Mutations in an antibody Fv directed at a Legionella protein with a bacterial immunoglobulin-like domain

The binder covered a patch of strands and adjoining loops on a Legionella protein with a bacterial immunoglobulin-like domain, where small nonpolar side chains lay among charged ones. All effects on binding described here, like the structures, were predicted by computation and not measured in a laboratory.

Target: MLNKLLVTGFTIVSLFVPHYALAQDDSCEVQVAVASPPIGLDQSVAFNVTNDNGLSKSIIMNGGDRPRIIGKLTCSPLPYNISATAYFTPQYEGLSGIRNQPIGECVLKAGPVVLNGSNNSVAVVFPNDFICNH

Starting Fv: VH: QVQLQQSGAELMNPGASVKISCKSTGYSSTSGLFEWVKQRPGHGLEWMGEIFFGARYKNHNEKFKGKAIFTADASSNTAYMELSSLTSEDSAVYYCARANLRKDNVMDYWGQGTLVTVSA VL: DVLMTQTPLSLPVSLGDQASISCRSSQTTVDEDNEDLIEWYLQKPGQSPKLLIYKASNRFSGVPDRVSGSGSGTDFTLKISRVEAEDLGVYYCFQPFSRQGTFGGGTKLEIK

Folding the sequences together gives this model.
């Protein structure tokens, strides 16, 4: 019957089940920019990127600063919340109550953002992409 | 390897408009801050402005506000500059350059330049 | 606006000489870490500019050790310790501070 042909063709289709080492992909990023104008040289913008796993990264940019990157973000299906807060940059360090008062606390219009292997970067511009509460 | 390929030379009449392209290859389509630089014959370099790839951030040298319009097409990794109301003072070589966001926005790759000649 | 003044406008040298090019800014141009935002570019004849130095003293990849930048505040210097033929061209300093970048007027490094 077919007994020899079936056996001789068998070099073990080895059940080579790779053991997946979960390599964390941290190549995701948020590119941030401040539109100046309308943001003045006497203002600063704190961008914040957070997720529910406790990741939190931020950067402070001044009005007139060129674009920067918040990088080394974990790529995953877990969404990021992107927020921004604008402040005056104080002229006097000694005047109580004037410096670091927020002039806008804002969240991204698009809502939370998923950064993963197929969508590993997003660009956001303050104030254009944000909805602010006064 | 990153390369920037600009559109070819243009001979233009006064009052016309011209659109120069700068196509990047060899890097991610989602990363790109493009710079524009003017060089008149026999003169030095003059920074015109920049556009963040993805078309939502622009910054102009005040001298070129109203003269130059920056646009981009993220799907093709191409930046554009349109010059309007051309005069003889617009006759120059125009360069695009990539600003490397991961290295303090230095202009680390430059296009070959596009000569624009505006007839007298 | 930040004005960038380069001197000399032309610098004739013999091969093997040391060359020194000056750049002065009208105001300090530092980032939030107090590092000087001054770059140097070389434009060889018939070519696009190429980056040499960033943040006053950092050599960009592929730039030979004989090319160095120094200075702080408003006064910056590019030095070439032993000029070679490939160093000839026009050197520009550049400040990318805040809203507007500004090039210096250029210094032509040429053979005597």
């Amino acid at each position: 019957m077919l007994n020899k042909l079936l056996v001789t063709g068998f070099t073990i289709v080895s059940l080579f089940v790779p053991h997946y080492a979960l390599a964390q992909d941290d190549s995701c990023e948020v590119q941030v920019a401040v539109a100046s104008p309308p943001i003045g040289l006497d203002q600063s913008v704190a961008f914040n990127v957070t997720n529910d796993n406790g990741l939190s990264k931020s950067i402070i940019m001044n009005g007139g600063d060129r674009p920067r990157i918040i990088g080394k973000l974990t790529c995953s299906p877990l969404p990021y919340n992107i927020s921004a807060t604008a402040y005056f940059t104080p002229q006097y360090e000694g005047l109580s109550g004037i410096r670091n008062q927020p002039i806008g606390e804002c969240v991204l219009k698009a809502g939370p953002v998923v950064l993963n292997g197929s969508n590993n970067s997003v660009a956001v511009v303050f104030p254009n992409d944000f909805i602010c509460n006064h | 390897q990153v390369q920037l390929q600009q559109s070819g030379a243009e001979l233009m009449n006064p009052g016309a408009s011209v659109k120069i392209s700068c196509k990047s290859t060899g890097y991610s389509s989602t990363s790109g801050l493009f710079e524009w630089v003017k060089q008149r014959p026999g003169h030095g370099l003059e920074w015109m402005g920049e556009i963040f790839f993805g078309a939502r951030y622009k910054n102009h040298n005040e001298k070129f506000k109203g003269k130059a319009i920056f646009t981009a097409d993220a799907s093709s990794n191409t930046a554009y500059m349109e010059l309007s109301s051309l005069t003889s003072e617009d006759s120059a070589v125009y360069y695009c350059a990539r600003a490397n966001l991961r290295k303090d926005n230095v202009m680390d790759y430059w296009g070959q330049g596009t000569l624009v000649t505006v007839s007298a | 606006d930040v004005l960038m003044t380069q001197t000399p406008l032309s610098l004739p040298v013999s091969l093997g000489d040391q060359a020194s090019i000056s750049c002065r800014s009208s105001q300090t141009t530092v980032d939030e870490d107090n590092e000087d935002l001054i770059e140097w570019y070389l434009q060889k004849p018939g070519q696009s500019p190429k980056l040499l130095i960033y943040k006053a003293s950092n050599r960009f990849s592929g730039v030979p050790d004989r090319v160095s930048g120094s200075g702080s505040g408003t006064d910056f210097t590019l030095k070439i310790s032993r000029v070679e033929a490939e160093d000839l061209g026009v050197y520009y300093c550049f400040q990318p501070f805040s809203r507007q970048g500004t090039f210096g007027g250029g210094t032509k490094l040429e053979i005597k």

Residues were numbered sequentially along each chain. At the start, VH L33, F52, Y57 and L101 together covered target Q31, A33, P67, I69 and A123. Salt bridges joined VH E35 and E50 to target R66, VH R56 to target D129, VH R102 to target E29, and VL E32 to target R68. Each variant was made from, and compared with, the best design so far, called the reference.

(1) Mutating VL S to H at position 98 and R to V at position 99 left the ranking about level, and the reference was kept. VL H98 gained a hydrogen bond to target D65, while VL V99 still touched target L41 but lost target G64. Gains and losses may have cancelled.

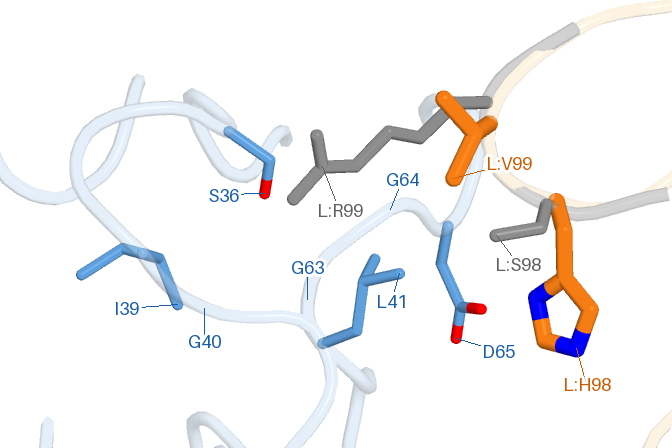
VL S to H at position 98 and R to V at position 99, with old side chains gray, new ones orange and target residues, including L41, G64 and D65, blue. Only one of the repeated predictions is pictured each time, with dashes for its possible hydrogen bonds; the text goes by what most predictions agree on, which may be fewer bonds.

(2) A variant with VH G to L at position 32, VH R to E at position 102 and VL R to S at position 99 ranked worse. VH R102 had paired with target E29, and VL R99 had rested on target L41 and G64. The variant could not be placed reliably on the target, leaving the cause unresolved.

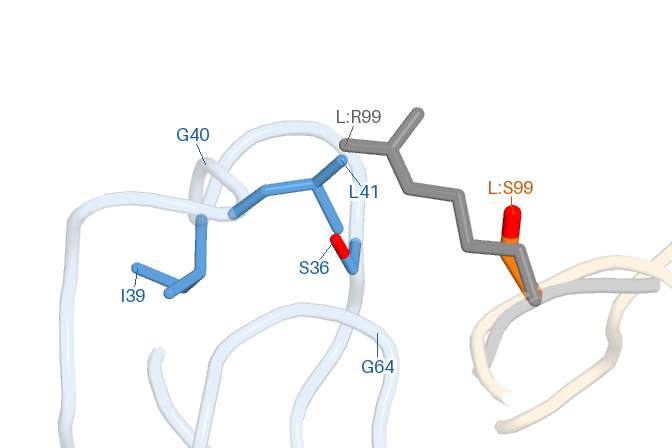
VL R to S at position 99, overlaid on the earlier pose near target L41 and G64.

(3) With VH A to K at position 55 and R to V at position 56, the design ranked better and became the reference. VH A55 had made no lasting contact, whereas the lysine lay along target A123 and V125, hydrogen-bonded to the A123 backbone and took over the D129 salt bridge from VH R56. VH V56 met target N128. Lysine plausibly suited this spot because its hydrocarbon stem could cover nonpolar residues while its tip reached the acid.

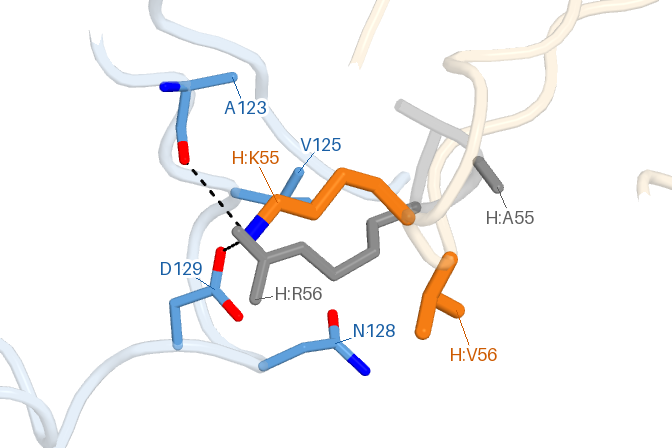
VH A to K at position 55 and R to V at position 56, beside target A123, V125, N128 and D129.

(4) The next variant combined VH S to K at position 29, VH T to G at position 30 and VL G to P at position 101. It ranked far better and replaced the reference. VL P101 packed against target R66, which the glycine had only grazed. VH K29 just reached target N120, and VH position 30 had no stable contact in either design. Packing and stiffening by proline may have helped, but no mutation was tested alone.

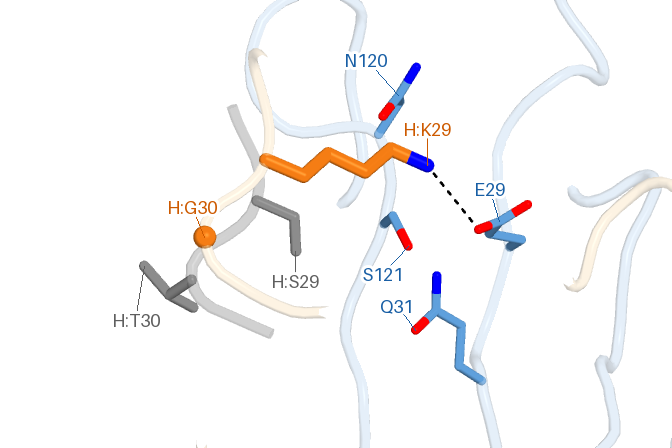
VH S to K at position 29 and T to G at position 30, near target E29, Q31 and N120.

(5) VH K to N at position 29 and Y to L at position 57 gave a design that ranked worse. The faint contact with target N120 disappeared, but VH L57 kept target A33 and P67 and added A35. The contacts offered no clear explanation.

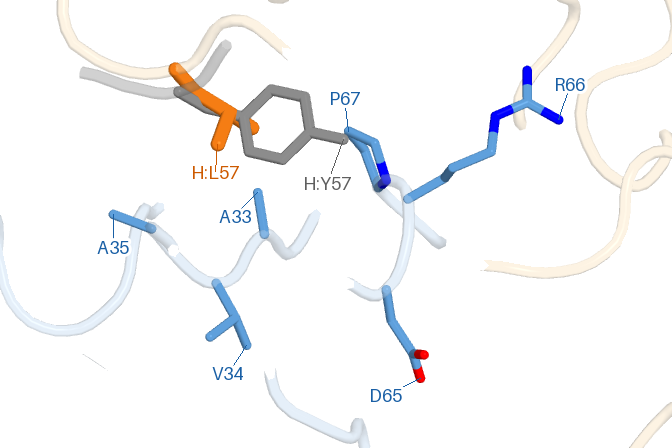
VH Y to L at position 57, with target A33, A35 and P67.

(6) After VL P to S at position 96 and R to S at position 99, the ranking was essentially unchanged and the reference stood. VL position 96 lost its backbone hydrogen bond to target R66, and VL position 99 its packing on target L41 and G64, suggesting that these contacts were dispensable.

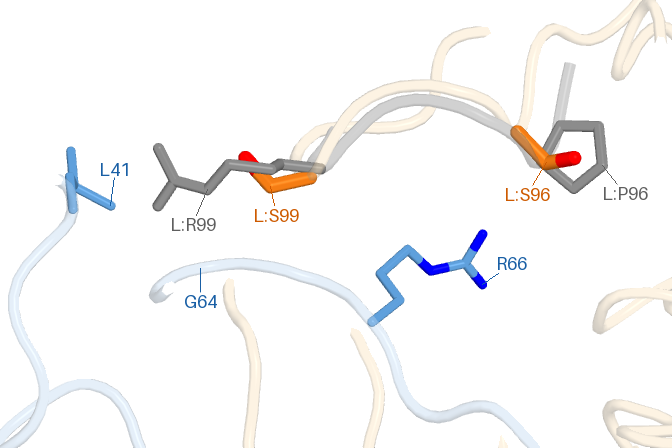
VL P to S at position 96 and R to S at position 99, near target L41, G64 and R66.

(7) A variant carrying VH S to G at position 31, F to V at position 52, Y to N at position 57 and N to Q at position 105 ranked worse. The rings of VH F52 and Y57 had covered target Q31, A33, P67, A123 and V125, and their smaller replacements made little or no contact. The binder shifted, bringing VH F53 onto target Q31, V32 and A33 and taking VH K55 off target A123. New packing of VH Q105 on target R66 apparently did not compensate.

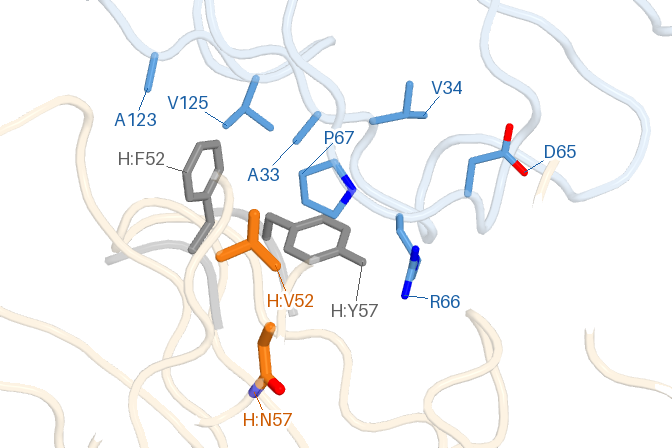
VH F to V at position 52 and Y to N at position 57, with target A33, P67, A123 and V125.

(8) Pairing VH F to T at position 52 with L to I at position 101 made the design rank far worse. VH T52 kept none of the ring's contacts with target Q31, A33, A123 and V125. VH I101 held target P67 and traded Q31 for R68 and I69. Uncovering the strands was the likelier cause, though the mutations were not separated.

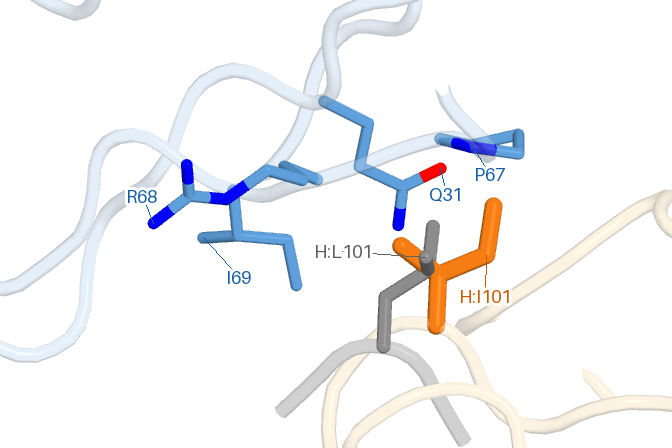
VH L to I at position 101, among target Q31, P67, R68 and I69.

(9) With VH Y to D at position 57 and R to M at position 102, the variant ranked far worse. No dependable model of its complex emerged. Aspartate would be expected to fit poorly against nonpolar target A33 and P67, where the tyrosine had rested, and methionine could not reproduce the arginine's salt bridge to target E29.

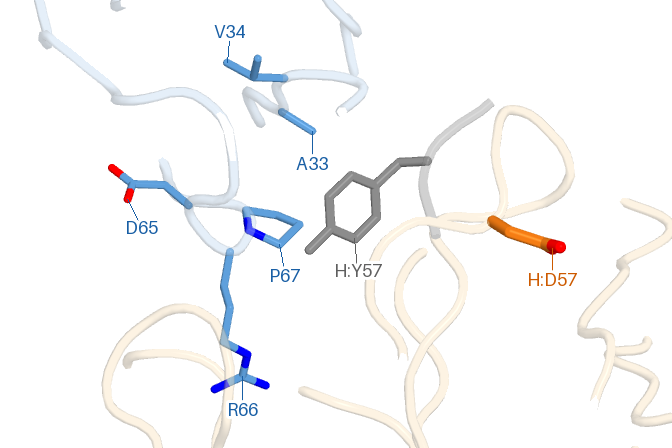
VH Y to D at position 57, overlaid on the earlier pose near target A33 and P67.

(10) VH N to L at position 105, together with VL R to S at position 99, ranked better, and both were carried forward. VH position 105 exchanged a hydrogen bond to the target P67 backbone for packing on target R66, whose long stem can accept a nonpolar neighbour. VL S99 lost target L41 and only skimmed G64 and R66. That serine had also appeared in variant 6 without benefit, which pointed tentatively to the leucine.

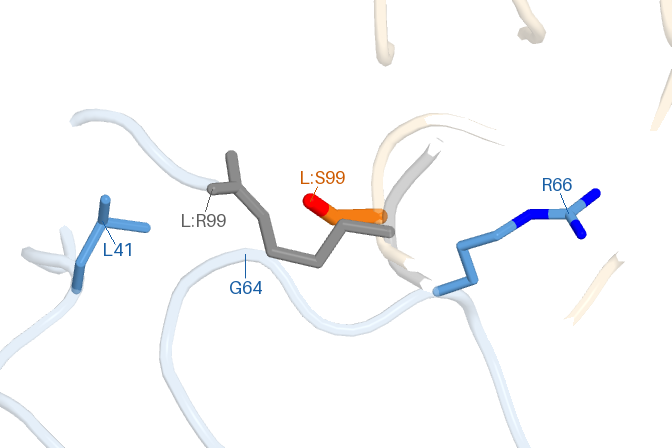
VL R to S at position 99, beside target L41, G64 and R66.

(11) This variant joined VH L to A at position 33, F to L at position 52 and L to I at position 105 with VL E to D at position 32. It ranked far worse. VH A33 lost target P67, VH I105 lost target R66, and VH L52 met target P67 instead of Q31, A33 and A123. VL D32 preserved the salt bridge to target R68, so thinner packing seemed the main cost.

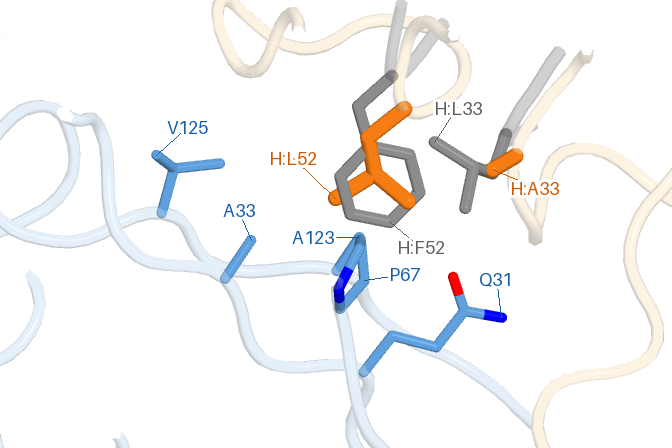
VH L to A at position 33 and F to L at position 52, with target Q31, A33, P67 and A123.

(12) Combining VH K to H at position 55, V to N at position 56 and R to A at position 102 with VL P to E at position 96 gave a worse ranking. VH H55 and N56 retained the earlier packing, but the salt bridge to target D129 became a hydrogen bond. VH A102 lost target S27 and E29, and VL E32 parted from target R68. These losses may have outweighed the new salt bridge from VL E96 to target R66.

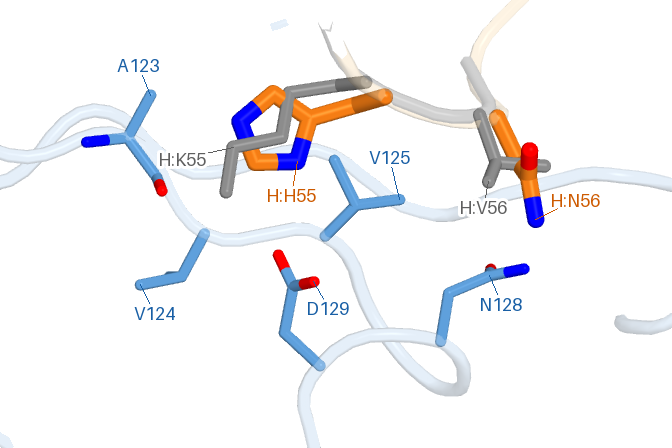
VH K to H at position 55 and V to N at position 56, near target A123, V125, N128 and D129.

(13) The design with VH G to D at position 30 and L to V at position 101 ranked worse. VH position 30 brushed target Q31 as before. VH V101 kept target Q31 and R68 but lost P67, perhaps because valine was too short to span the site.

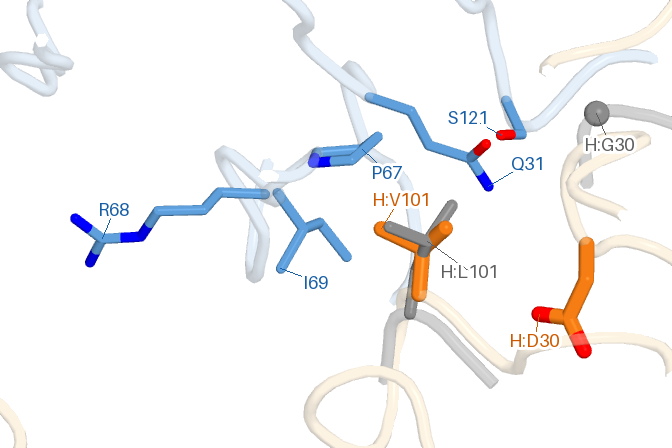
VH G to D at position 30 and L to V at position 101, with target Q31, P67 and R68.

(14) When VH K to H at position 29 accompanied L to N at position 101, the variant ranked far worse. Neither residue at VH position 29 engaged the target. VH N101 gave up the leucine's packing on target Q31, P67 and R68, VH R102 lost target S27 and E29, and VH L105 slid from target R66 to P67 and I69. A polar residue at VH position 101 appeared to unsettle the whole loop.

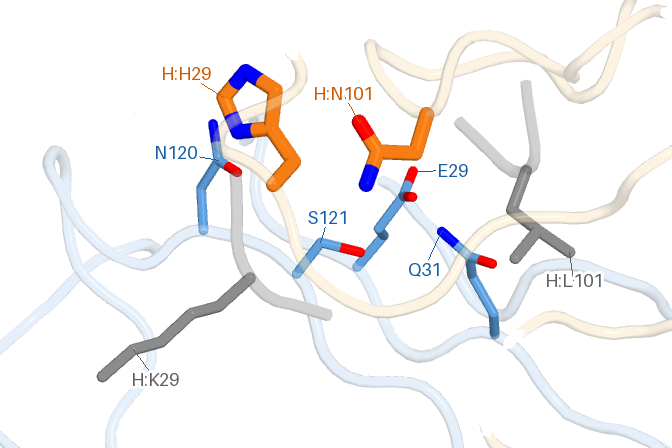
VH K to H at position 29 and L to N at position 101 near target E29, Q31 and S121, with the old binder overlaid on the new pose.

(15) VH K to S at position 55, VH L to M at position 105 and VL E to S at position 32 together ranked worse. VH M105 kept target R66 and added P67. The serines, however, forfeited the salt bridges to target D129 and R68 and the lysine's hold on target A123 and V125, which probably mattered more.

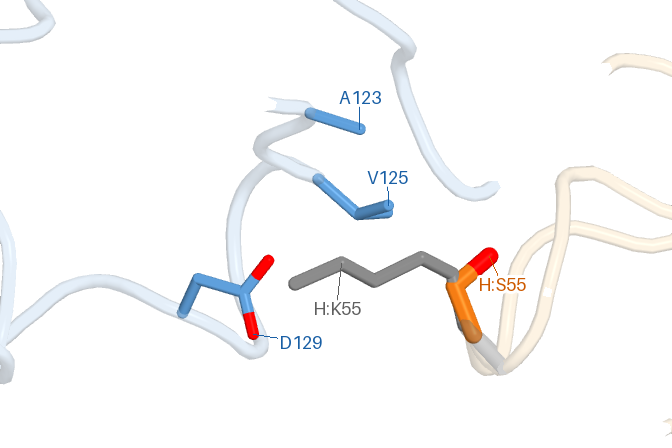
VH K to S at position 55, beside target A123, V125 and D129.

(16) A variant with VH G to Y at position 30 and L to E at position 101 ranked far worse. VH Y30 gained target S121, but VH E101 made no lasting contact, and VH L105 moved onto target Q31, P67 and I69. Contacts from VH F52, K55 and R102 also thinned. As in variant 14, the leucine's site seemed unsuited to a polar side chain.

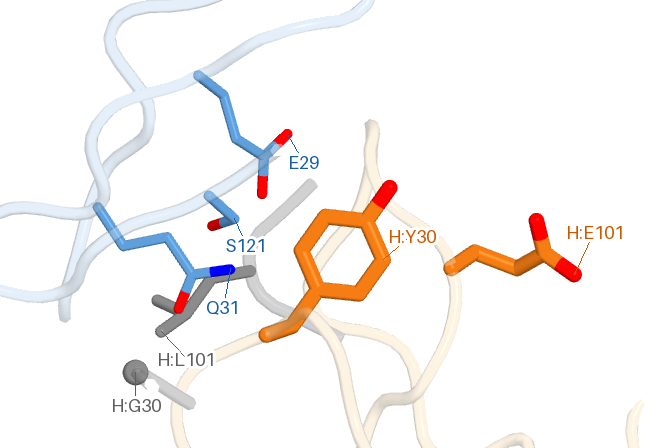
VH G to Y at position 30 and L to E at position 101 near target E29, Q31 and S121, with the old binder overlaid on the new pose.

(17) With VH S to A at position 31 and R to E at position 102, plus VL I to L at position 38 and F to L at position 97, the design ranked better and became the reference. VH A31 formed a backbone hydrogen bond to target Q31, which the serine had only grazed. VH E102 packed on target E29 and I69 despite the like charge of E29, while VH K29 took over the arginine's bonds to target E29 and the S27 backbone. Neither VL position contacted the target. The lysine, absent from variant 2, may have made the glutamate tolerable here.

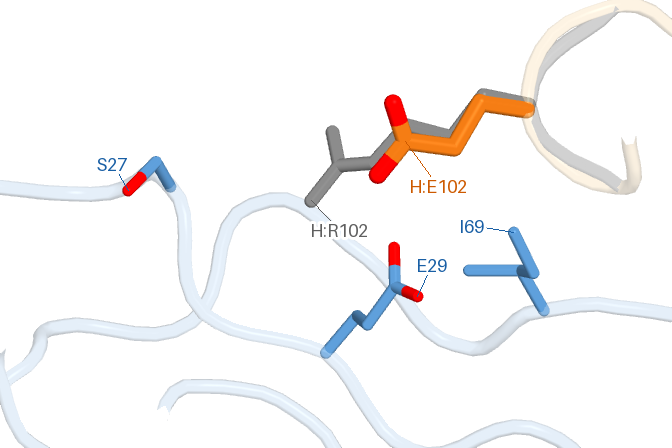
VH R to E at position 102, with target S27, E29 and I69.

Variant 17 was the best design overall. It carried the mutations of variants 3, 4, 10 and 17, ranked far better than the start and had a confidently predicted interface.

Final Fv: VH: QVQLQQSGAELMNPGASVKISCKSTGYSKGAGLFEWVKQRPGHGLEWMGEIFFGKVYKNHNEKFKGKAIFTADASSNTAYMELSSLTSEDSAVYYCARANLEKDLVMDYWGQGTLVTVSA VL: DVLMTQTPLSLPVSLGDQASISCRSSQTTVDEDNEDLLEWYLQKPGQSPKLLIYKASNRFSGVPDRVSGSGSGTDFTLKISRVEAEDLGVYYCFQPLSSQPTFGGGTKLEIK

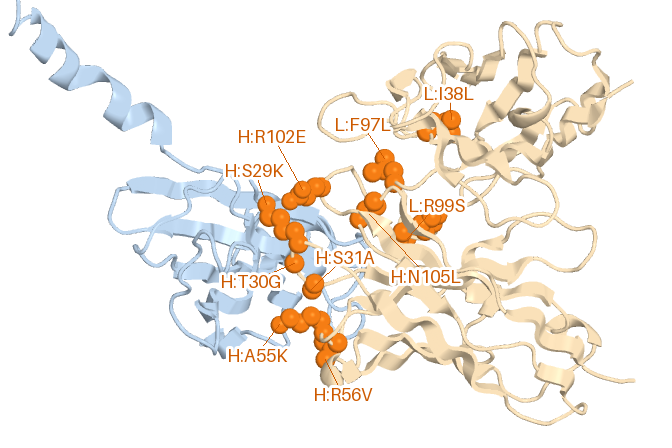
The final complex, with the target pale blue, the binder pale orange and side chains that differ from the start as orange spheres.

The predictions favored a nonpolar centre: aromatic VH F52 and Y57 over target Q31, A33, P67, A123 and V125, leucine at VH position 33 on target P67, and leucine at VH position 101 spanning target Q31 and P67 to I69. Target R66 was best served by acidic VH E35 and E50 with nonpolar VH L105 and VL P101 alongside. At the edges, the predictions favored complementary charges, namely VH K55 for target D129, VL E32 for target R68 and a basic partner for target E29, supplied from VH position 102 or 29. VL positions 96, 98 and 99 appeared more permissive. Although mutations always came in groups, the rankings argued against smaller, nonaromatic residues at VH positions 52 and 57, polar or beta-branched residues at VH position 101, and removal of the edge salt bridges without a replacement.